Q: How does a binder grip an exposed strand, where backbone groups want hydrogen-bond partners and charged side chains sit among greasy ones? That is the problem on the thiamine biosynthesis protein ThiS from an unclassified Candidatus Micrarchaeota archaeon. The binder is a nanobody, and numbering is sequential along each chain.

Target: MSFKVKLIISNKAVFKRVEKGATVGSVAAETGLNRETFIALLNGGVVHSRERLKSGDELELVRIIYGG

Starting nanobody: QVQLVESGGGLVQAGGSLTLSCVASGRISSSTTMGWFRQAPGKEREFVAAIWWSDGDTNYADSVKGRFTISRDDAKNTVYLQMNSLKPEETAVYYCAANLKDITLEYPEFADYWGQGTQVTVSS

This is the structural model for those sequences.
């Protein structure tokens, strides 16, 4: 069973189809992001990468930039 | 991995029609999203249309809705762009693009594979 979620990366919103059981971490990995390089906002709330997604979710992945 | 080869470009008069083809070779999957971008001289690449391989769902740029149709042939791993009522401002190099991530292709950074492009020239 699959469903679509809204994915926001770098202020760009797209839709992604995911399978039942998909997590924030698995979706981030598919987009090329490392766990240590982003904060995940699921429907506006900060979540762990293990959080499961459901139909209609809005997931924002915010890249963490450390001063260098 | 995946190679994309476009064909079907050429010279056409304004108001005319043209069909582009893009053949994907290599391993594609039900997670494939394929589509078309175009780039006119001096402009950035812009989205034209995309199709989800899994369910055939489509998405179009507003400027082409009702005139362009994207379709697919699963057996040939081919995507088509039927372009009707062409306008001179649609003169551009048309690029086939793909990702294997089940993500729409509205932005170039979500494309992992690109073809070499095919020129479409619409004369007035």
């Amino acid at each position: 069973m699959s469903f679509k979620v809204k994915l926001i990366i770098s202020n760009k919103a797209v839709f992604k189809r995911v399978e039942k059981g998909a997590t924030v971490g698995s979706v981030a990995a598919e987009t090329g992001l490392n766990r240590e390089t982003f904060i995940a906002l699921l429907n506006g709330g900060v979540v762990h990468s293990r959080e499961r997604l459901k139909s209609g979710d809005e997931l924002e992945l915010v890249r963490i930039i450390y001063g260098g | 991995q995946v190679q994309l080869v476009e064909s079907g470009g050429g010279l056409v008069q304004a108001g005319g029609s043209l069909t582009l083809s893009c053949v994907a070779s290599g391993r594609i999957s039900s997670s494939t999203t394929m589509g078309w971008f175009r780039q006119a001289p001096g402009k950035e690449r812009e989205f034209v249309a995309a199709i989800w391989w899994s369910d055939g769902d489509t998405n179009y740029a507003d400027s082409v809705k009702g005139r362009f149709t994207i379709s697919r042939d699963d057996a040939k791993n081919t995507v088509y762009l039927q372009m009707n009522s062409l306008k001179p401002e649609e003169t551009a190099v048309y690029y086939c693009a793909a990702n294997l991530k089940d993500i729409t292709l509205e932005y170039p950074e979500f494309a992992d594979y690109w073809g070499q492009g095919t020129q479409v020239t619409v004369s007035s």

A: Every structure and binding outcome here is computed, not measured. The nanobody's CDR3 loop lies along the target strand from Lys12 to Arg17, while CDR2 meets target Lys4, Phe15 and Arg17. All mutations are in the nanobody.

Q: Indicate whether serine 54 to phenylalanine, lysine 101 to arginine and tyrosine 107 to tryptophan raise, lower or preserve binding.

A: They raise predicted binding, making this the current lead. In CDR2, Phe54 trades a hydrogen bond to target Arg17 for packing against it. In CDR3, Arg101 keeps its backbone bond to target Lys16 and adds one to the backbone of helical Glu30. Trp107 stays against target Lys12 and leaves Val14, but bonds to Ala13's backbone, presumably through its ring NH. Any of these could contribute.

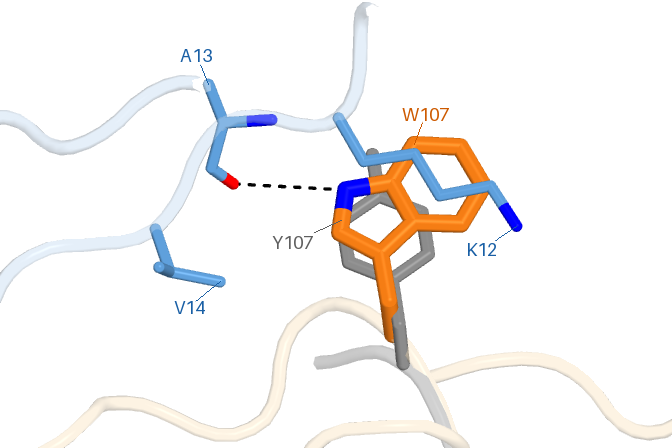
Tyrosine 107 to tryptophan beside target Lys12, Ala13 and Val14, with the old side chain gray, the new orange and the target blue. Each close-up shows one of several predicted models, with close polar atoms joined by dashes; the description keeps to bonds found in a majority of the models.

Q: Claim: arginine 101 to lysine with threonine 104 to isoleucine beats the current lead. Agree or disagree?

A: Disagree; it's predicted to be about equal, so the lead stays. Lys101 loses the bond to target Glu30. Ile104 keeps the backbone pairing with target Phe15 and replaces a hydroxyl bond with packing. Neither lost bond seems indispensable, though the new packing may compensate.

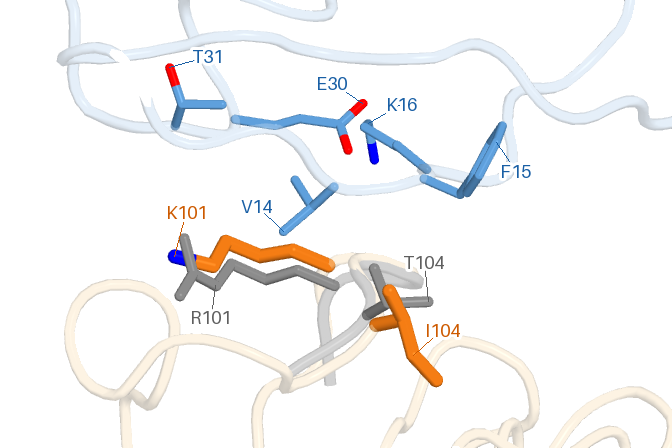
Threonine 104 to isoleucine and arginine 101 to lysine near target Phe15, Lys16 and Glu30.

Q: I'm curious whether serine 30 to valine, phenylalanine 54 to tryptophan and isoleucine 103 to valine hold the target more firmly.

A: No, less firmly in the prediction. Position 30, in CDR1, still only grazes target Arg17, while Trp54 extends from Arg17 to Ser2 and Lys4. Val103 meets target Val14 and Lys16 as isoleucine does, perhaps less snugly with one carbon fewer. The contacts reveal no clear cause.

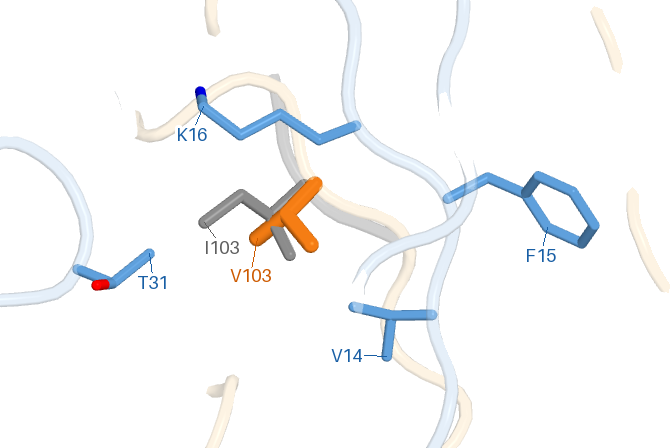
Isoleucine 103 to valine near target Val14 and Lys16.

Q: Do arginine 101 to asparagine, isoleucine 103 to glutamine and threonine 104 to valine push affinity up or down?

A: Far down, by prediction, with no dependable placement of the nanobody. All three positions line the target strand in the lead. Putting a polar amide where Ile103 covers target Val14 is a plausible cost, but it isn't isolated.

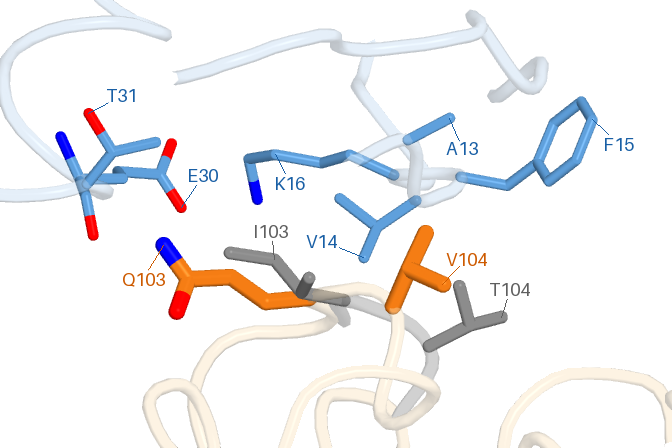
Isoleucine 103 to glutamine and threonine 104 to valine, overlaid on the lead's pose near target Val14, Phe15 and Lys16.

Q: Do serine 30 to glutamate and glutamate 106 to lysine raise, lower or preserve binding?

A: They roughly preserve predicted binding, and the lead is unchanged. Glu30 of the nanobody merely brushes target Arg17, like the serine. In CDR3, Glu106 skims target Ala13, Val14 and Phe15, and Lys106 skims only Ala13. These charges probably engage too little to matter.

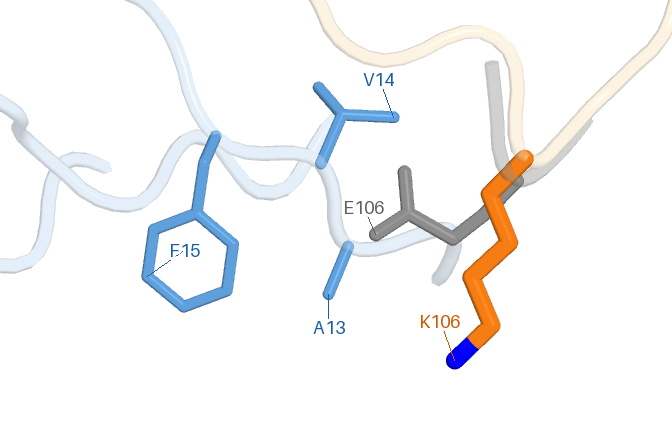
Glutamate 106 to lysine near target Ala13, Val14 and Phe15.

Q: Claim: aspartate 57 to tyrosine with phenylalanine 110 to tryptophan binds better. Agree?

A: Disagree; it's predicted to bind far worse, and its pose is uncertain. Tyrosine cannot make the salt bridge between CDR2's Asp57 and target Lys4. Tryptophan may also be too bulky where CDR3's Phe110 rests on target Ile9 and Val14.

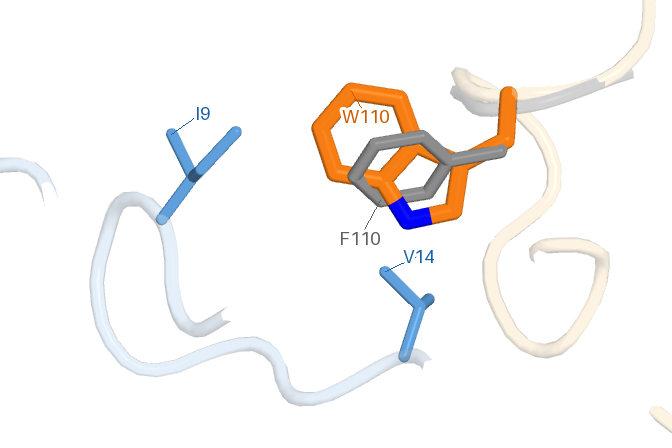
Phenylalanine 110 to tryptophan, overlaid on the lead's pose beside target Ile9 and Val14.

Q: Is the target held more firmly with aspartate 102 to glutamate, isoleucine 103 to valine and tryptophan 107 to tyrosine?

A: No, much less firmly, the prediction says, and no clear pose emerges. In the lead, Asp102 meets target Arg17 through backbone pairing, packing and a salt bridge. Glutamate's extra length might upset that fit, while valine trims the cover on target Val14 and tyrosine likely gives up the Ala13 bond. Conservative changes may add up.

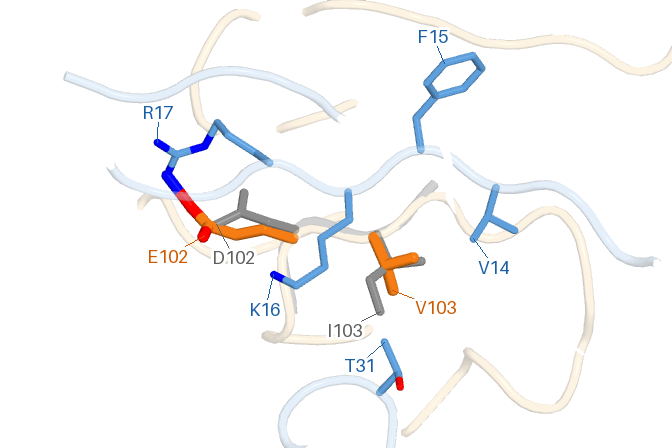
Aspartate 102 to glutamate and isoleucine 103 to valine near target Val14, Lys16 and Arg17.

Q: I'd welcome your opinion on tryptophan 52 to phenylalanine, phenylalanine 54 to serine and threonine 104 to serine. Up or down?

A: Predicted affinity goes up, and this becomes the current lead. In CDR2, Phe52 keeps target Lys4 and Arg17 but releases Phe15 and Lys16, and Ser54 hardly reaches Arg17. Ser104 retains threonine's hydrogen bonds to target Phe15 and now also nestles against it. Smaller side chains may let the loops settle better, though no single mutation can take the credit.

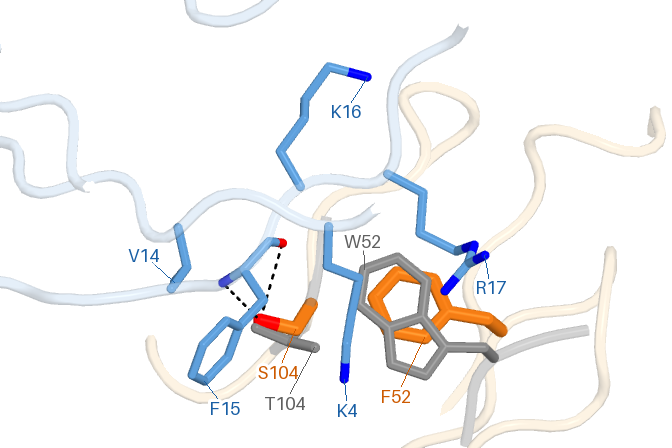
Tryptophan 52 to phenylalanine and threonine 104 to serine near target Lys4, Phe15 and Arg17.

Q: Indicate what phenylalanine 52 to alanine and tryptophan 107 to valine do to binding.

A: They lower it greatly in the prediction. Ala52 makes no lasting contact where the ring meets target Lys4 and Arg17. Val107 still touches target Lys12 but loses the Ala13 bond, and the nanobody's Glu109 stops packing against Lys12. Broad rings seem suited to covering these long, basic side chains.

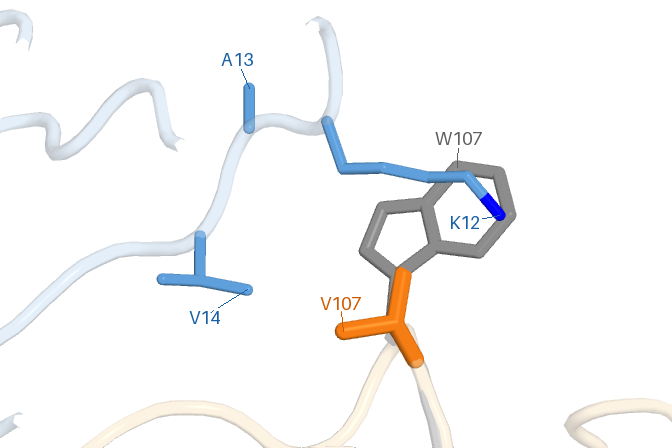
Tryptophan 107 to valine beside target Lys12, Ala13 and Val14.

Q: Claim: phenylalanine 52 to tryptophan with serine 104 to glutamate improves on the current lead. Agree?

A: Disagree; predicted binding is worse. Trp52 regains target Phe15 and Lys16, and Glu104 keeps the Phe15 bonds while also reaching target Val14. More contact need not help: the pair may crowd the strand, or place a charge in greasy surroundings.

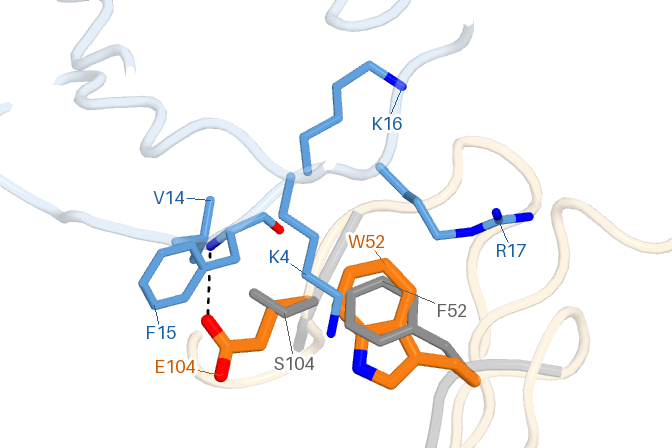
Phenylalanine 52 to tryptophan and serine 104 to glutamate near target Lys4, Val14, Phe15 and Arg17.

Q: Do phenylalanine 52 to isoleucine, serine 104 to asparagine and glutamate 109 to serine give a firmer hold?

A: No, a far weaker one is predicted, with no trustworthy pose. The candidate removes the ring against target Lys4 and Arg17, enlarges the residue beside Phe15, and drops the acid that CDR3 pairs with target Lys12. Their shares can't be separated.

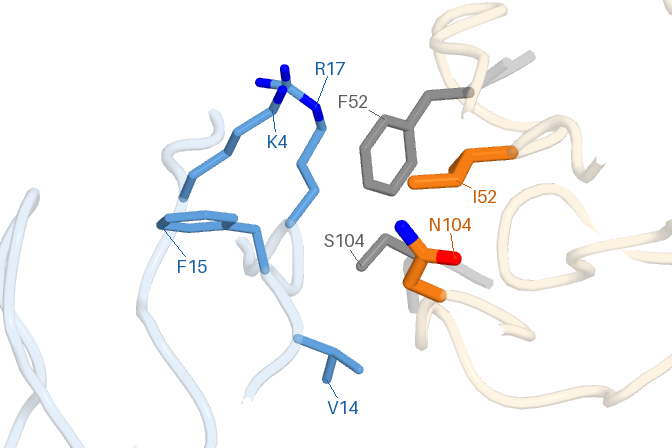
Serine 104 to asparagine and phenylalanine 52 to isoleucine near target Lys4, Phe15 and Arg17.

Q: Which way does affinity move with aspartate 57 to proline, aspartate 102 to glutamate and glutamate 109 to valine?

A: Sharply down, as computed, and the binding position is unresolved. The acids pairing with target Lys4 and Lys12 both go, and the one facing Arg17 lengthens. Lost charge pairing is a likely cause, though proline could also distort CDR2.

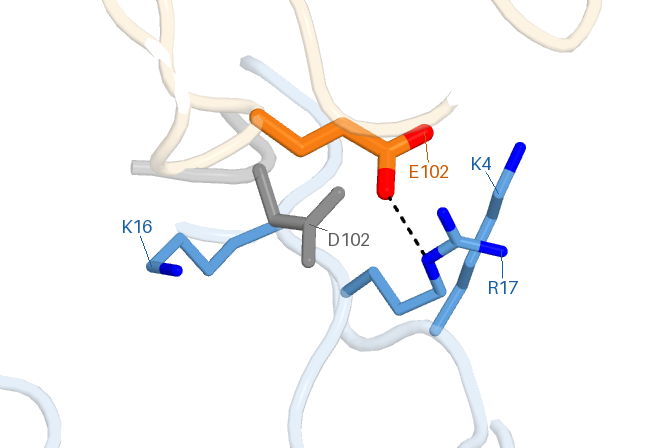
Aspartate 102 to glutamate near target Lys4, Lys16 and Arg17.

Q: Do arginine 101 to phenylalanine, isoleucine 103 to leucine and phenylalanine 110 to glutamine raise, lower or preserve binding?

A: They lower predicted binding greatly, leaving no reliable pose. Phenylalanine cannot supply arginine's bond to target Glu30. Leucine's different branching and glutamine's polarity may both weaken the greasy cover over target Val14.

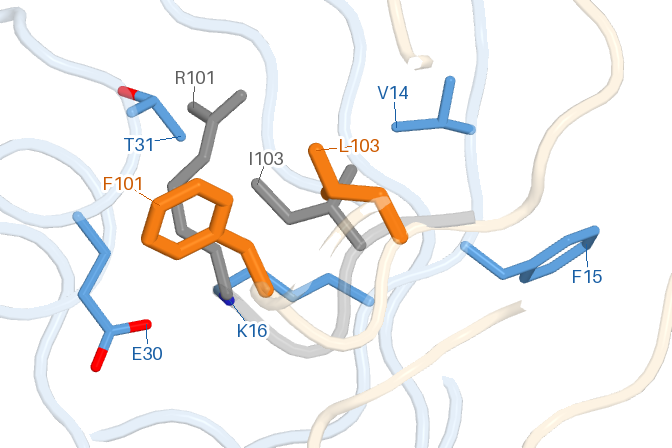
Isoleucine 103 to leucine and arginine 101 to phenylalanine near target Val14, Lys16 and Glu30.

Q: Claim: arginine 101 to lysine, tryptophan 107 to phenylalanine and phenylalanine 110 to tyrosine make a better binder. Agree?

A: Disagree; it's modelled as worse. Lys101 loses target Glu30, Phe107 exchanges the Ala13 bond for contact with target Val14, and Tyr110 keeps Val14 but leaves Ile9. The nanobody's Phe52 gains target Phe15. Since Lys101 appears in an earlier neutral candidate, the ring swaps are the likelier cost.

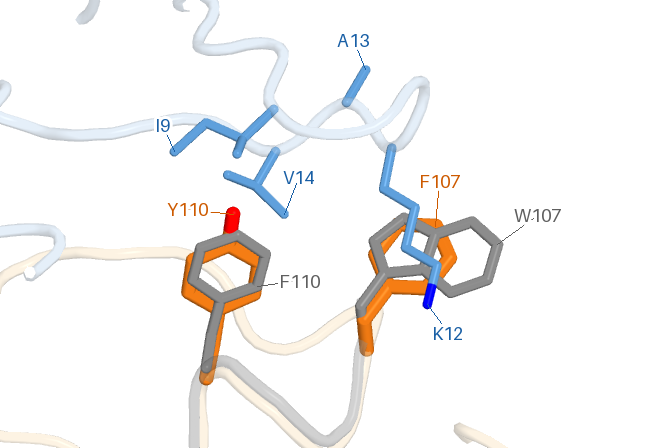
Tryptophan 107 to phenylalanine and phenylalanine 110 to tyrosine near target Ile9, Lys12, Ala13 and Val14.

Q: I'm curious whether aspartate 57 to asparagine and serine 104 to alanine tighten the hold.

A: No, the predicted hold is far looser, and the pose is in doubt. Asparagine keeps aspartate's shape without the charge for target Lys4, and alanine lacks the hydroxyl that bonds to target Phe15. Isoleucine at 104 is tolerated earlier without a hydroxyl, so suspicion leans toward the lost charge.

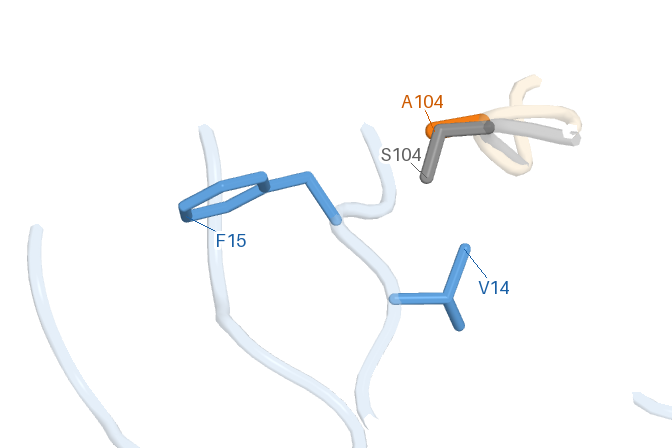
Serine 104 to alanine beside target Val14 and Phe15.

Q: Do serine 54 to glycine, aspartate 102 to glutamine and glutamate 109 to lysine push affinity up or down?

A: Down, in the prediction. Gly54 loses a faint touch on target Arg17, while Gln102 keeps its backbone pairing and packing there. Lys109 abandons target Lys12, plausibly through repulsion, and just brushes Leu33. The nanobody's Trp107 also loses its Ala13 bond. New contacts from Phe52 to target Phe15, and from Arg101 and Ile103 to target Thr31, apparently don't compensate.

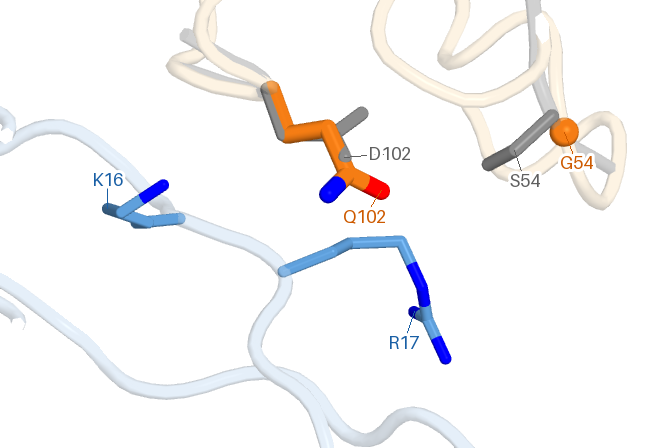
Aspartate 102 to glutamine and serine 54 to glycine near target Lys16 and Arg17.

Q: Indicate whether serine 54 to phenylalanine and glutamate 106 to methionine raise, lower or preserve binding.

A: They raise predicted binding, giving a new current lead. Phe54 lies against target Arg17, and Met106 settles onto target Val14 and Phe15, which glutamate only skims. A flexible, nonpolar chain plausibly suits that patch. The nanobody's Phe52 also gains Phe15, and its Asp55 switches salt bridges from target Arg17 to Lys4. Either mutation, or both, could be responsible.

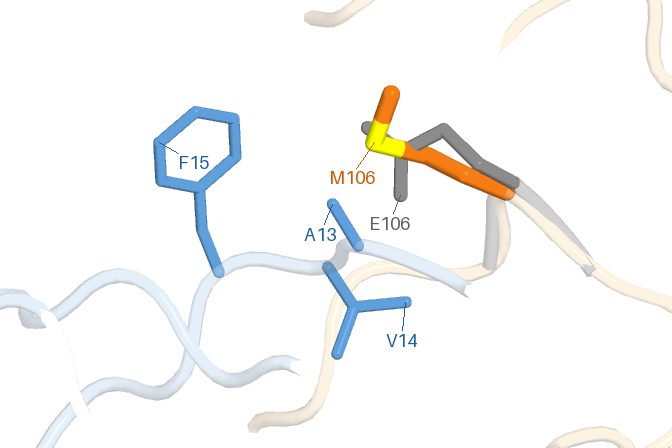
Glutamate 106 to methionine beside target Ala13, Val14 and Phe15.

Q: Claim: phenylalanine 52 to glutamate, phenylalanine 54 to tryptophan and serine 104 to methionine bind better still. Agree?

A: Disagree; predicted binding is far worse. Glu52 forms a salt bridge with target Lys4 but surrenders the ring's packing on Lys4, Phe15 and Arg17. Trp54 stays against Arg17. Met104 retains only backbone pairing with target Phe15, and the nanobody's Met106 lifts off Val14 and Phe15. An added charge pair seems poor payment for so much lost packing.

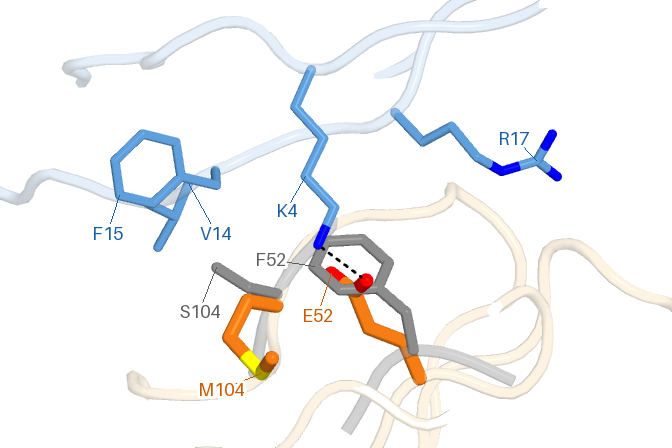
Phenylalanine 52 to glutamate and serine 104 to methionine near target Lys4, Val14, Phe15 and Arg17.

Q: Is the target bound more firmly with phenylalanine 54 to serine, arginine 101 to glycine and methionine 106 to glutamate?

A: No, far less firmly by prediction. Ser54 and Glu106 return to glancing contact, and Gly101 keeps the backbone bond to target Lys16 but loses Glu30. The nanobody's Phe52 leaves target Phe15, Asp55 swings from Lys4 back to Arg17, and Asp102 loses its salt bridge to Arg17. Besides undoing the previous gain, the candidate may loosen CDR3 through glycine's flexibility.

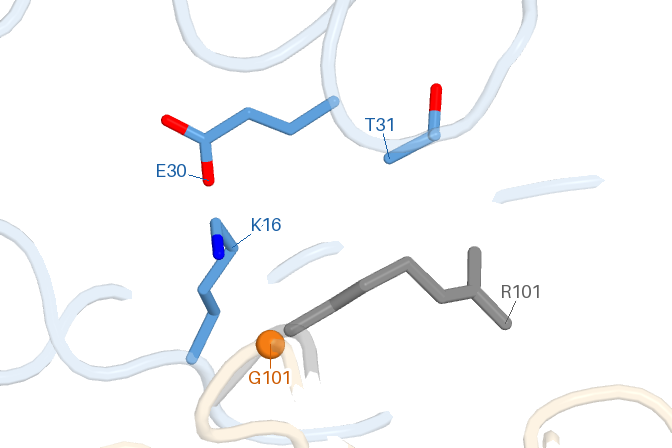
Arginine 101 to glycine near target Lys16, Glu30 and Thr31.

Q: Which design comes out best overall?

A: The current lead, predicted to bind far better than the start, with a confidently modelled interface. It carries tryptophan 52 to phenylalanine, serine 54 to phenylalanine, lysine 101 to arginine, threonine 104 to serine, glutamate 106 to methionine and tyrosine 107 to tryptophan.

Its sequence: QVQLVESGGGLVQAGGSLTLSCVASGRISSSTTMGWFRQAPGKEREFVAAIFWFDGDTNYADSVKGRFTISRDDAKNTVYLQMNSLKPEETAVYYCAANLRDISLMWPEFADYWGQGTQVTVSS

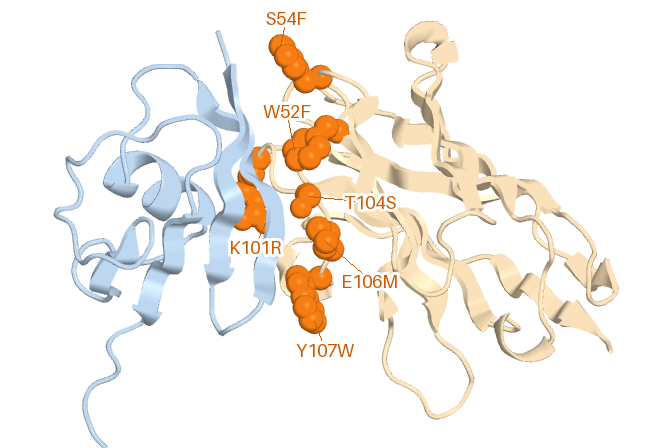
The whole final complex, with the target pale blue, the nanobody pale orange and side chains that differ from the start as orange spheres.

Q: What does this target want from a binder?

A: The predictions favor a CDR3 whose backbone bonds to target Phe15, Lys16 and Arg17 through positions 104, 101 and 102. They favor a long basic residue at 101 and a small serine at 104, although isoleucine is tolerated there in one setting. Nonpolar Ile103, Met106 and Phe110 cover target Val14 and its neighbors, while Trp107 lies against Lys12 and bonds to Ala13.

Around the target's positive charges, the predictions favor both acids and rings: Asp55 and Asp57 for Lys4, Asp102 for Arg17, Glu109 for Lys12, and phenylalanine at 52 and, in the best design, 54.

They argue against removing the acids at 57 and 109, losing the rings at 52 and 107, or altering residues 102, 103 and 110, even conservatively. Because the mutations come in groups, each preference remains an inference.